# A nanobody against a gammaproteobacterial thioredoxin family protein

A tryptophan sits just ahead of the paired cysteines in this thioredoxin family protein from Gammaproteobacteria. It belongs to a patch of loops and helices that is the site for our binder, a 115-residue nanobody.

Target sequence: MKKTDSQRSHLQGATVEQTVSQPLKLIWFSAQWCGPCQHMAPIVEATADKYRNQIHTIKVDVNADPKLADDFQIRGIPTLVLMQDGAVIDRQVGATSQAELSQWLAQHLSNQQLPDQHLPAQQ

Starting nanobody: QVQLVESGGGLVQAGGSLRLSCAASGFTVGDYDSAWYRQAPGKEREWVAAIMRGGGDIKYADSVKGRFTISRDNAKNTVYLQMNSLKPEDTAVYYCYVLAGRNYWGQGTQVTVSA

Numbering runs sequentially along each chain, with no antibody scheme. Every structure and binding change here is computed, and none is measured.

The tryptophan is target W33, initially contacted by the nanobody's framework and all three CDR loops. Substitutions are always in the binder, and each design is built on the best so far, the incumbent, and compared with it.

## Design 1: G30R, K59S and R102K

Binder G30 in CDR1 has no steady contact. K59 in CDR2 rests on target W33 and hydrogen-bonds to the Q32 backbone, while R102 in CDR3 forms a salt bridge with target D70.

Introducing these substitutions increases predicted affinity, and all three enter the incumbent. S59 hydrogen-bonds to the target's W33 backbone, K102 touches D70 without the bridge, and R30 finds no partner. A short hydroxyl side chain may suit that backbone, though no substitution can be credited alone.

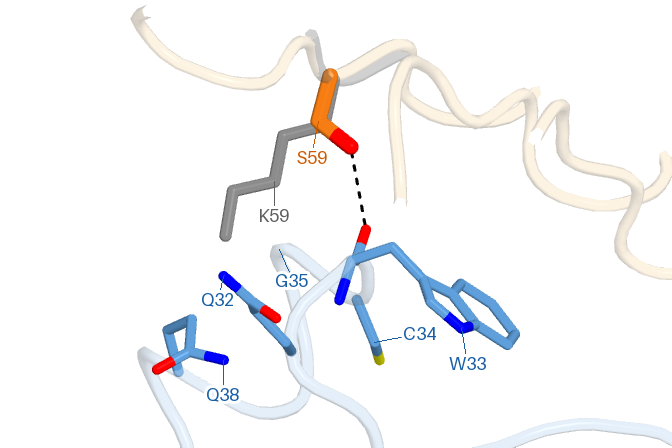
K59S beside target Q32, W33 and G35, with the old side chain gray, the new one orange and target residues blue. Each close-up shows one of several predicted models, with close polar atoms joined by dashes; the description keeps to bonds found in a majority of the models.

## Design 2: D33L and A50F

Binder D33 in CDR1 and A50 in CDR2 both lie against target W33, and D33 also hydrogen-bonds to the target's I77 backbone.

With this pair, binding is expected to fall sharply, and the model cannot place the nanobody reliably. Leucine cannot make the side-chain hydrogen bond, and phenylalanine may crowd the tryptophan.

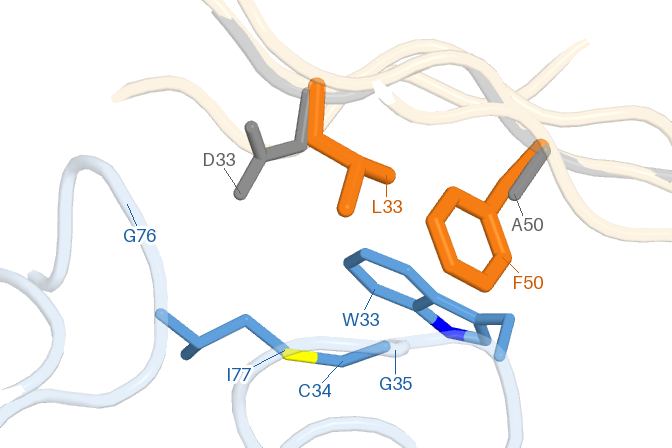
D33L and A50F laid onto the earlier pose, near target W33 and I77.

## Design 3: D57T, Y97T and L99V

Binder D57 in CDR2 grazes target P36. In CDR3, Y97 contacts target W33 and hydrogen-bonds to N63, while L99 covers target I74, G76 and I77.

These substitutions are expected to lower affinity greatly, with no dependable binding arrangement. The shorter CDR3 side chains probably fall short of their partners.

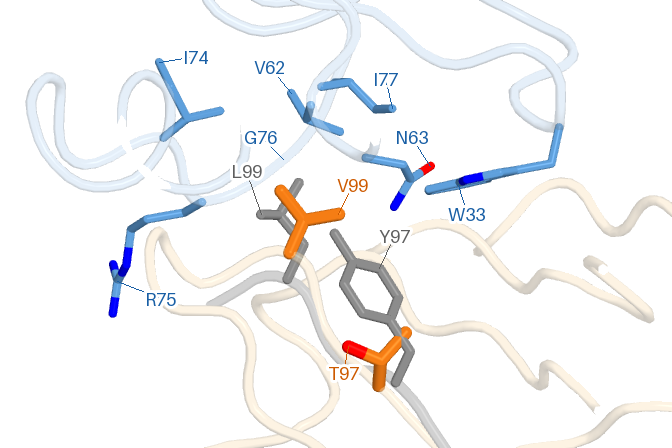
L99V and Y97T with target W33, N63, I74 and I77.

## Design 4: R53P and S59H

In CDR2, R53 lies on target G76 and hydrogen-bonds to the I77 backbone. Binder S59 bonds to the target's W33 backbone.

Introducing the pair cuts predicted affinity steeply and leaves the docking uncertain. Proline cannot donate a hydrogen bond and may distort the loop, while histidine may be a poor stand-in for serine's small hydroxyl.

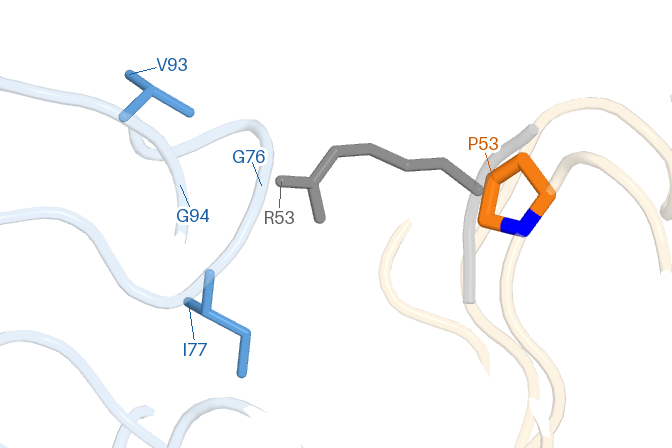
R53P near target G76 and I77.

## Design 5: R53L and G101F

Binder R53 holds the target's I77 backbone, and G101 in CDR3 makes a main-chain hydrogen bond with target I74.

For this variant, binding is expected to drop far below the incumbent's, and no trustworthy complex emerges. Leucine lacks arginine's donors, and phenylalanine may not accommodate a backbone shape open to glycine.

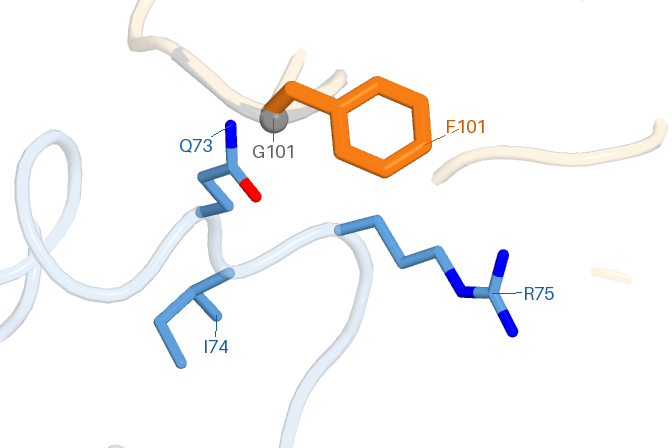
G101F beside target Q73, I74 and R75.

## Design 6: Y32W, D33N and R53Q

Binder Y32 in CDR1 leans on target R75 and hydrogen-bonds to it. Binder D33 and R53 both bond to the target's I77 backbone.

The trio is expected to weaken binding severely, and its placement is unresolved. Asparagine and glutamine remain polar, but perhaps lack the charge or geometry these contacts need.

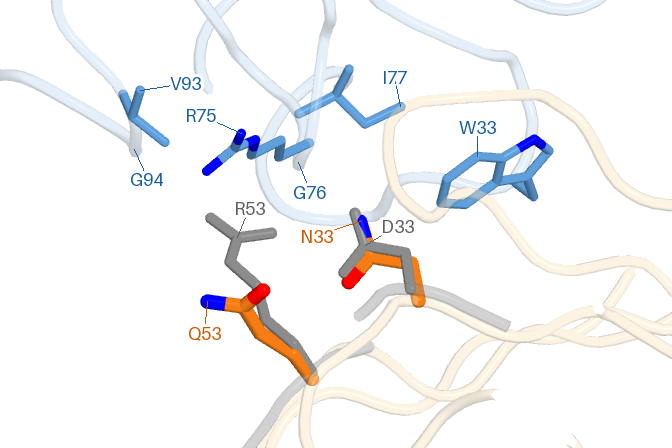
D33N and R53Q with target W33, G76 and I77.

## Design 7: Y32I, M52Y and Y97R

Binder Y32 engages target R75, M52 in CDR2 spans target W33, C34 and I77, and Y97 touches target W33 and N63.

Introducing these changes greatly decreases predicted affinity, without a credible pose. A rigid tyrosine may fit poorly where methionine can bend, and arginine gives up the aromatic ring beside the tryptophan.

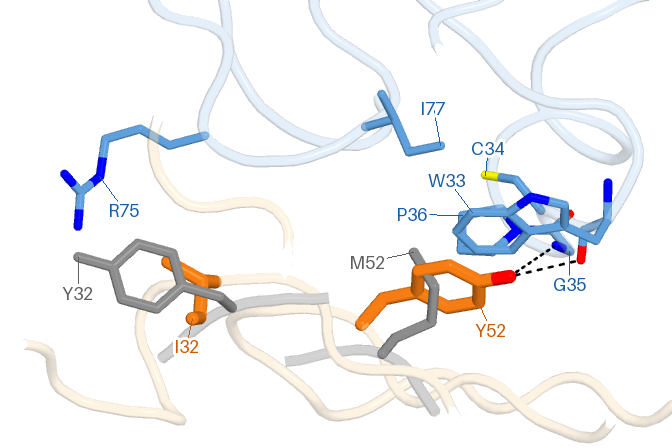
M52Y and Y32I near target W33, C34, R75 and I77.

## Design 8: L99F and A100D

In CDR3, L99 covers target I74, G76 and I77, while A100 only brushes target I74 and R75.

With both substitutions, binding is expected to increase, and this becomes the incumbent. F99 reaches target W33 and V62 as well as G76 and I77, and the D100 backbone hydrogen-bonds to target R75. The phenyl ring plausibly fills the hydrophobic space between the target's loops better.

The neighbors adjust too. Binder Y97 gains a hydrogen bond to target W33, K102 forms a salt bridge with D70, and R53 shifts to the R75 backbone. Binder Y32 loses its contact with target R75, and D33 its bond to I77.

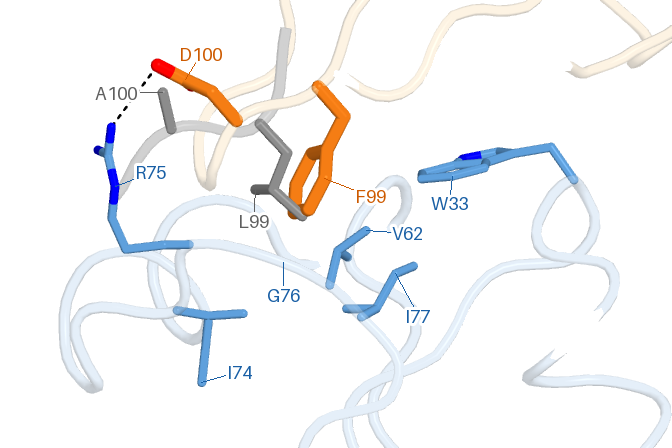
L99F and A100D among target W33, V62, R75 and I77.

## Design 9: A35V, Y97F and D100V

Binder A35 in CDR1 barely reaches target W33. Y97 hydrogen-bonds to target W33 and N63, and the D100 backbone to target R75.

This combination is expected to lower affinity substantially. V35 and F97 both contact the tryptophan, but position 97 loses its hydrogen bonds, V100 merely skims target I74, and F99 comes off W33. New bonds elsewhere, including binder Y37 to target W33, apparently do not compensate.

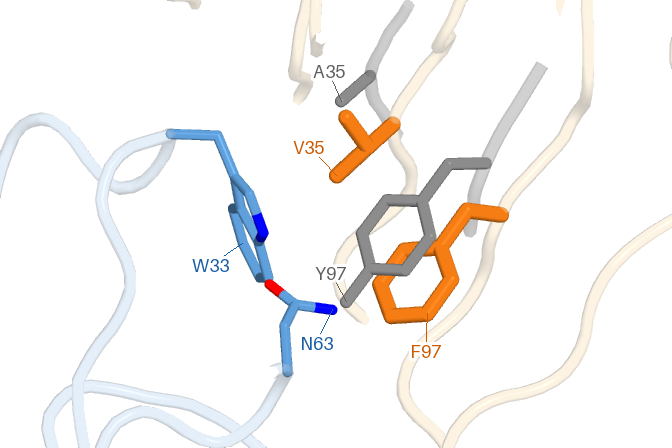
Y97F and A35V beside target W33 and N63.

## Design 10: S59A and Y97I

Binder S59 bonds to the target's W33 backbone, and Y97 to target W33 and N63.

Introducing the two substitutions brings a large fall in predicted affinity and no convincing complex. Each removes a hydroxyl, so lost hydrogen bonds are a likely cause.

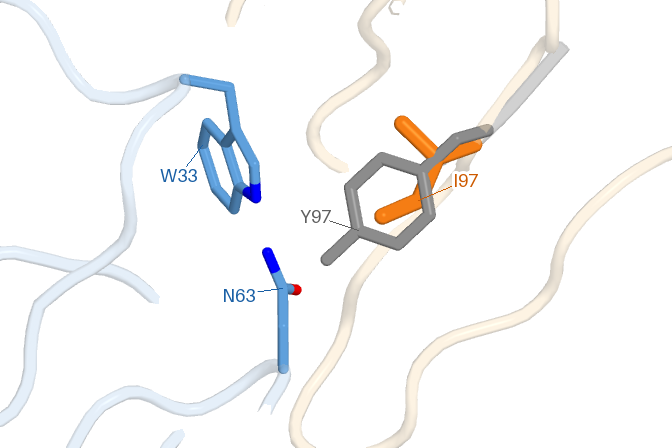
Y97I with target W33 and N63.

## Design 11: F99L and K102R

Binder F99 sits among target W33, V62, G76 and I77, and K102 pairs with target D70. Both substitutions restore starting residues.

Here binding is expected to decrease markedly, with the pose in doubt. Leucine may underfill the space, but both residues made contacts in the starting design, so context probably matters too.

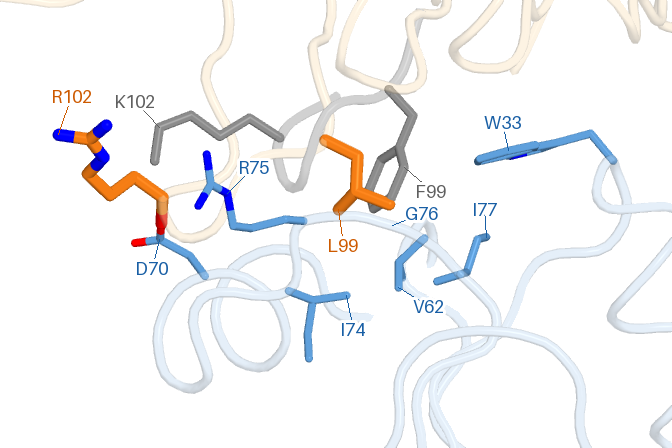
F99L and K102R with target W33, V62, D70 and I77.

## Design 12: D33M and Y97H

Binder D33 and Y97 both touch target W33, and Y97 hydrogen-bonds to it and to N63.

The pair is expected to reduce affinity greatly, and the model settles on no reliable orientation. Histidine may be too short to replace tyrosine's bonds, and methionine adds bulk beside the tryptophan.

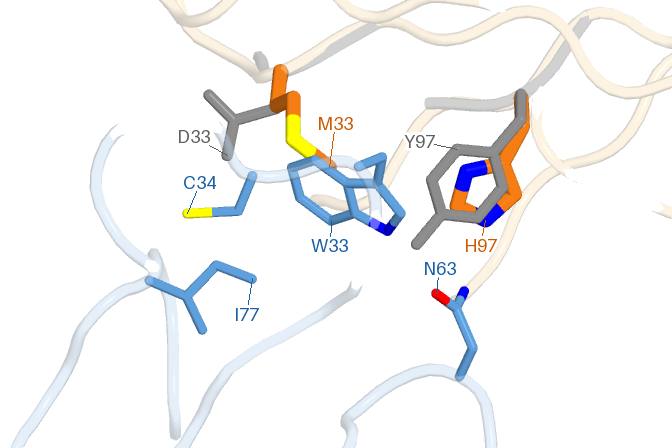
Y97H and D33M laid onto the earlier pose, near target W33 and N63.

## Design 13: D100A and N103S

In CDR3, the D100 backbone bonds to target R75, while N103 bonds to target N63 and the V62 backbone.

Introducing these substitutions lowers predicted affinity heavily and leaves the interface undefined. Earlier incumbents carried A100, so I suspect serine's shorter reach, although the two are not separated.

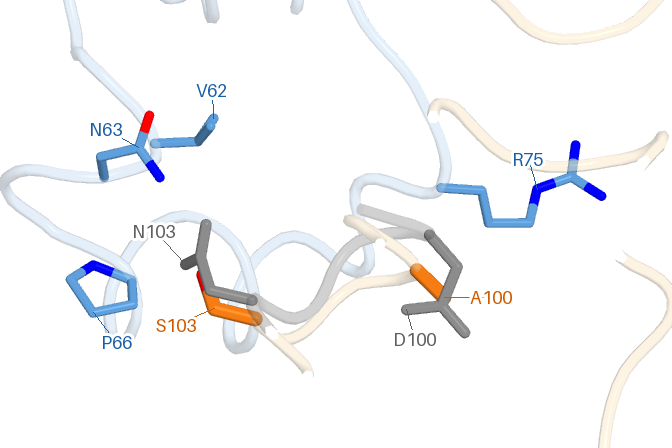
N103S and D100A near target V62, N63 and R75.

## Design 14: F99W, D100Q and N103T

Binder F99 occupies the hydrophobic patch, D100 bonds to target R75, and N103 to target V62 and N63.

For this variant, binding is expected to decrease. W99 extends its contacts to target I74 and R75, but Q100 only grazes R75 and T103 only P66. Binder Y97's bond to W33 and K102's salt bridge also go. The wider packing seems not to repay the polar losses.

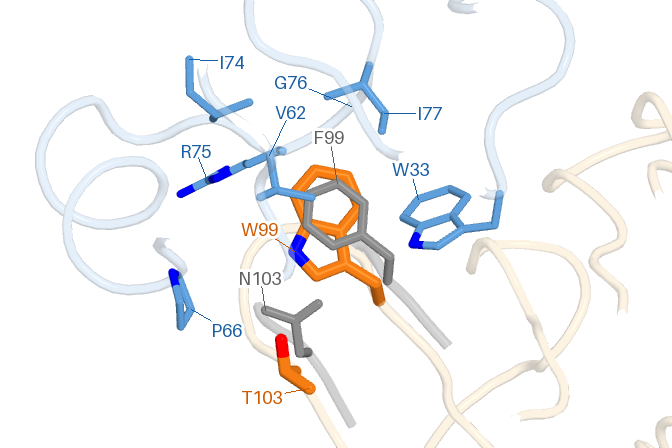
F99W and N103T among target W33, V62, P66 and I77.

## Design 15: Y32F, R53Y and Y97F

Binder Y32 now has no steady partner. R53 bonds to the target's R75 backbone, and Y97 to target W33 and N63.

These substitutions are expected to lower affinity by a wide margin. F32 and Y53 make no lasting contact, and F97 touches both partners without hydrogen bonds. The K102 salt bridge and N103's bond to target N63 disappear too, suggesting that these polar contacts support one another.

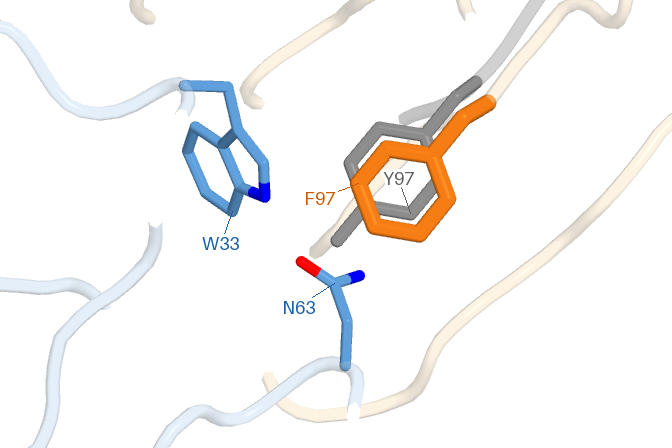
Y97F against target W33 and N63.

## Design 16: R53H and S59H

Binder R53 and S59 hydrogen-bond to the target backbone at R75 and W33, respectively.

Introducing two histidines sharply decreases predicted affinity. H53 has no steady contact, H59 rests on target G35 without serine's bond, and the K102 salt bridge is lost. Histidine appears too short for position 53 and the wrong shape for 59.

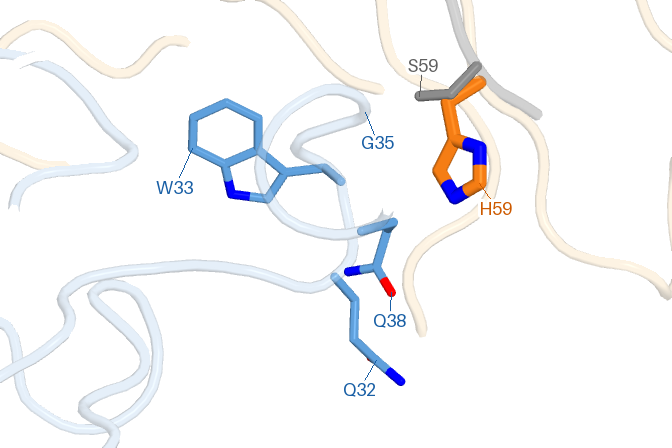
S59H near target Q32, W33 and G35.

## Design 17: D33M and F99W

Binder D33 and F99 both contact target W33, with F99 also reaching V62, G76 and I77.

With this pair, binding is expected to fall a long way, and no secure pose is found. W99 was accommodated in design 14, so methionine, or the combined bulk, may be the difficulty.

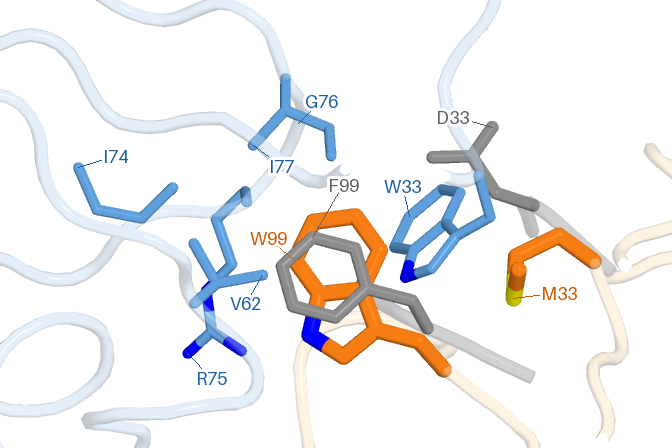
F99W and D33M around target W33, V62 and I77.

## Design 18: A50L and G101E

Binder A50 lies against target W33, while G101 lightly touches target A69, I74 and R75.

The substitutions are expected to lower affinity drastically, leaving the docking unclear. As with the phenylalanines tried here, larger side chains may simply lack room.

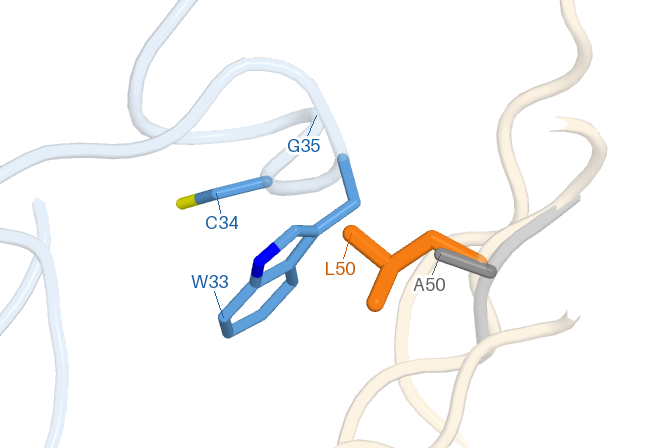
A50L laid onto the earlier pose, beside target W33, C34 and G35.

## Design 19: Y32W and D100N

Binder Y32 has no steady contact, and the D100 backbone hydrogen-bonds to target R75.

Introducing this pair increases predicted affinity, making it the incumbent. W32 still has no steady partner, and N100 only brushes target I74 and R75. The contacts do not explain the gain.

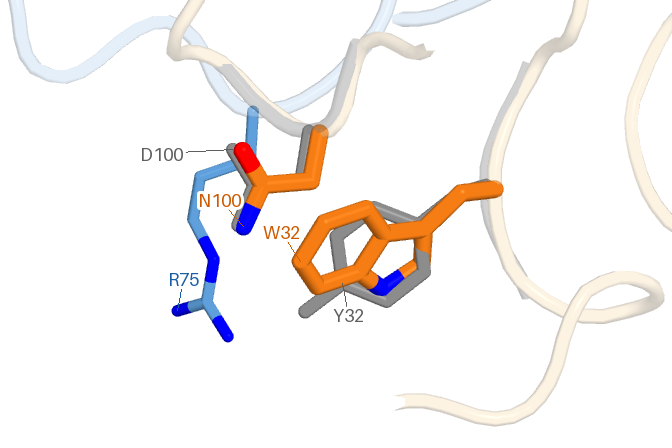
D100N and Y32W with target R75.

## What this target wants

Design 19 is the best overall, carrying G30R, Y32W, K59S, L99F, A100N and R102K. It is predicted to bind far better than the start, with a confidently modelled interface.

Final nanobody: QVQLVESGGGLVQAGGSLRLSCAASGFTVRDWDSAWYRQAPGKEREWVAAIMRGGGDISYADSVKGRFTISRDNAKNTVYLQMNSLKPEDTAVYYCYVFNGKNYWGQGTQVTVSA

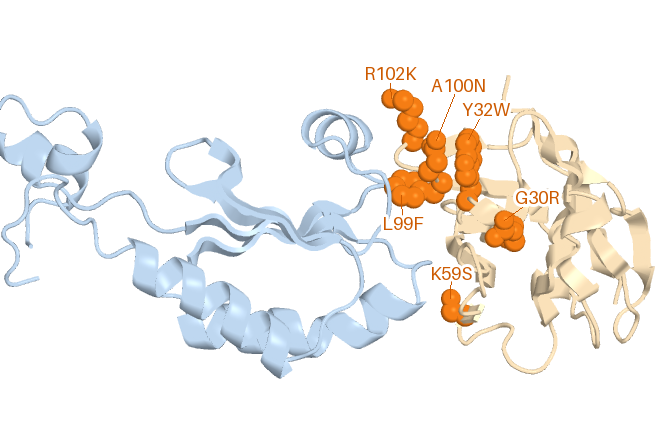
The whole final complex, with the target pale blue, the binder pale orange and side chains that differ from the start as orange spheres.

The predictions favor enclosing target W33 with aromatic binder residues Y37, W47, Y97 and F99, flexible M52, and compact D33 and A50. Phenylalanine is the preferred way to span target W33, V62, G76 and I77 from position 99.

Around that core, they favor polar side chains of particular reach: binder Y97 and N103 for target N63, S59 for the W33 backbone, R53 for the R75 backbone, and K102 for D70. Binder positions 30, 32 and 100 end with little direct contact, so their preferences are less clear.

The predictions argue against adding bulk at binder 33, 50 or 101, replacing Y97 or R53, and trading hydrogen bonds for more hydrophobic contact. Because every design changes several residues together, each preference remains an inference.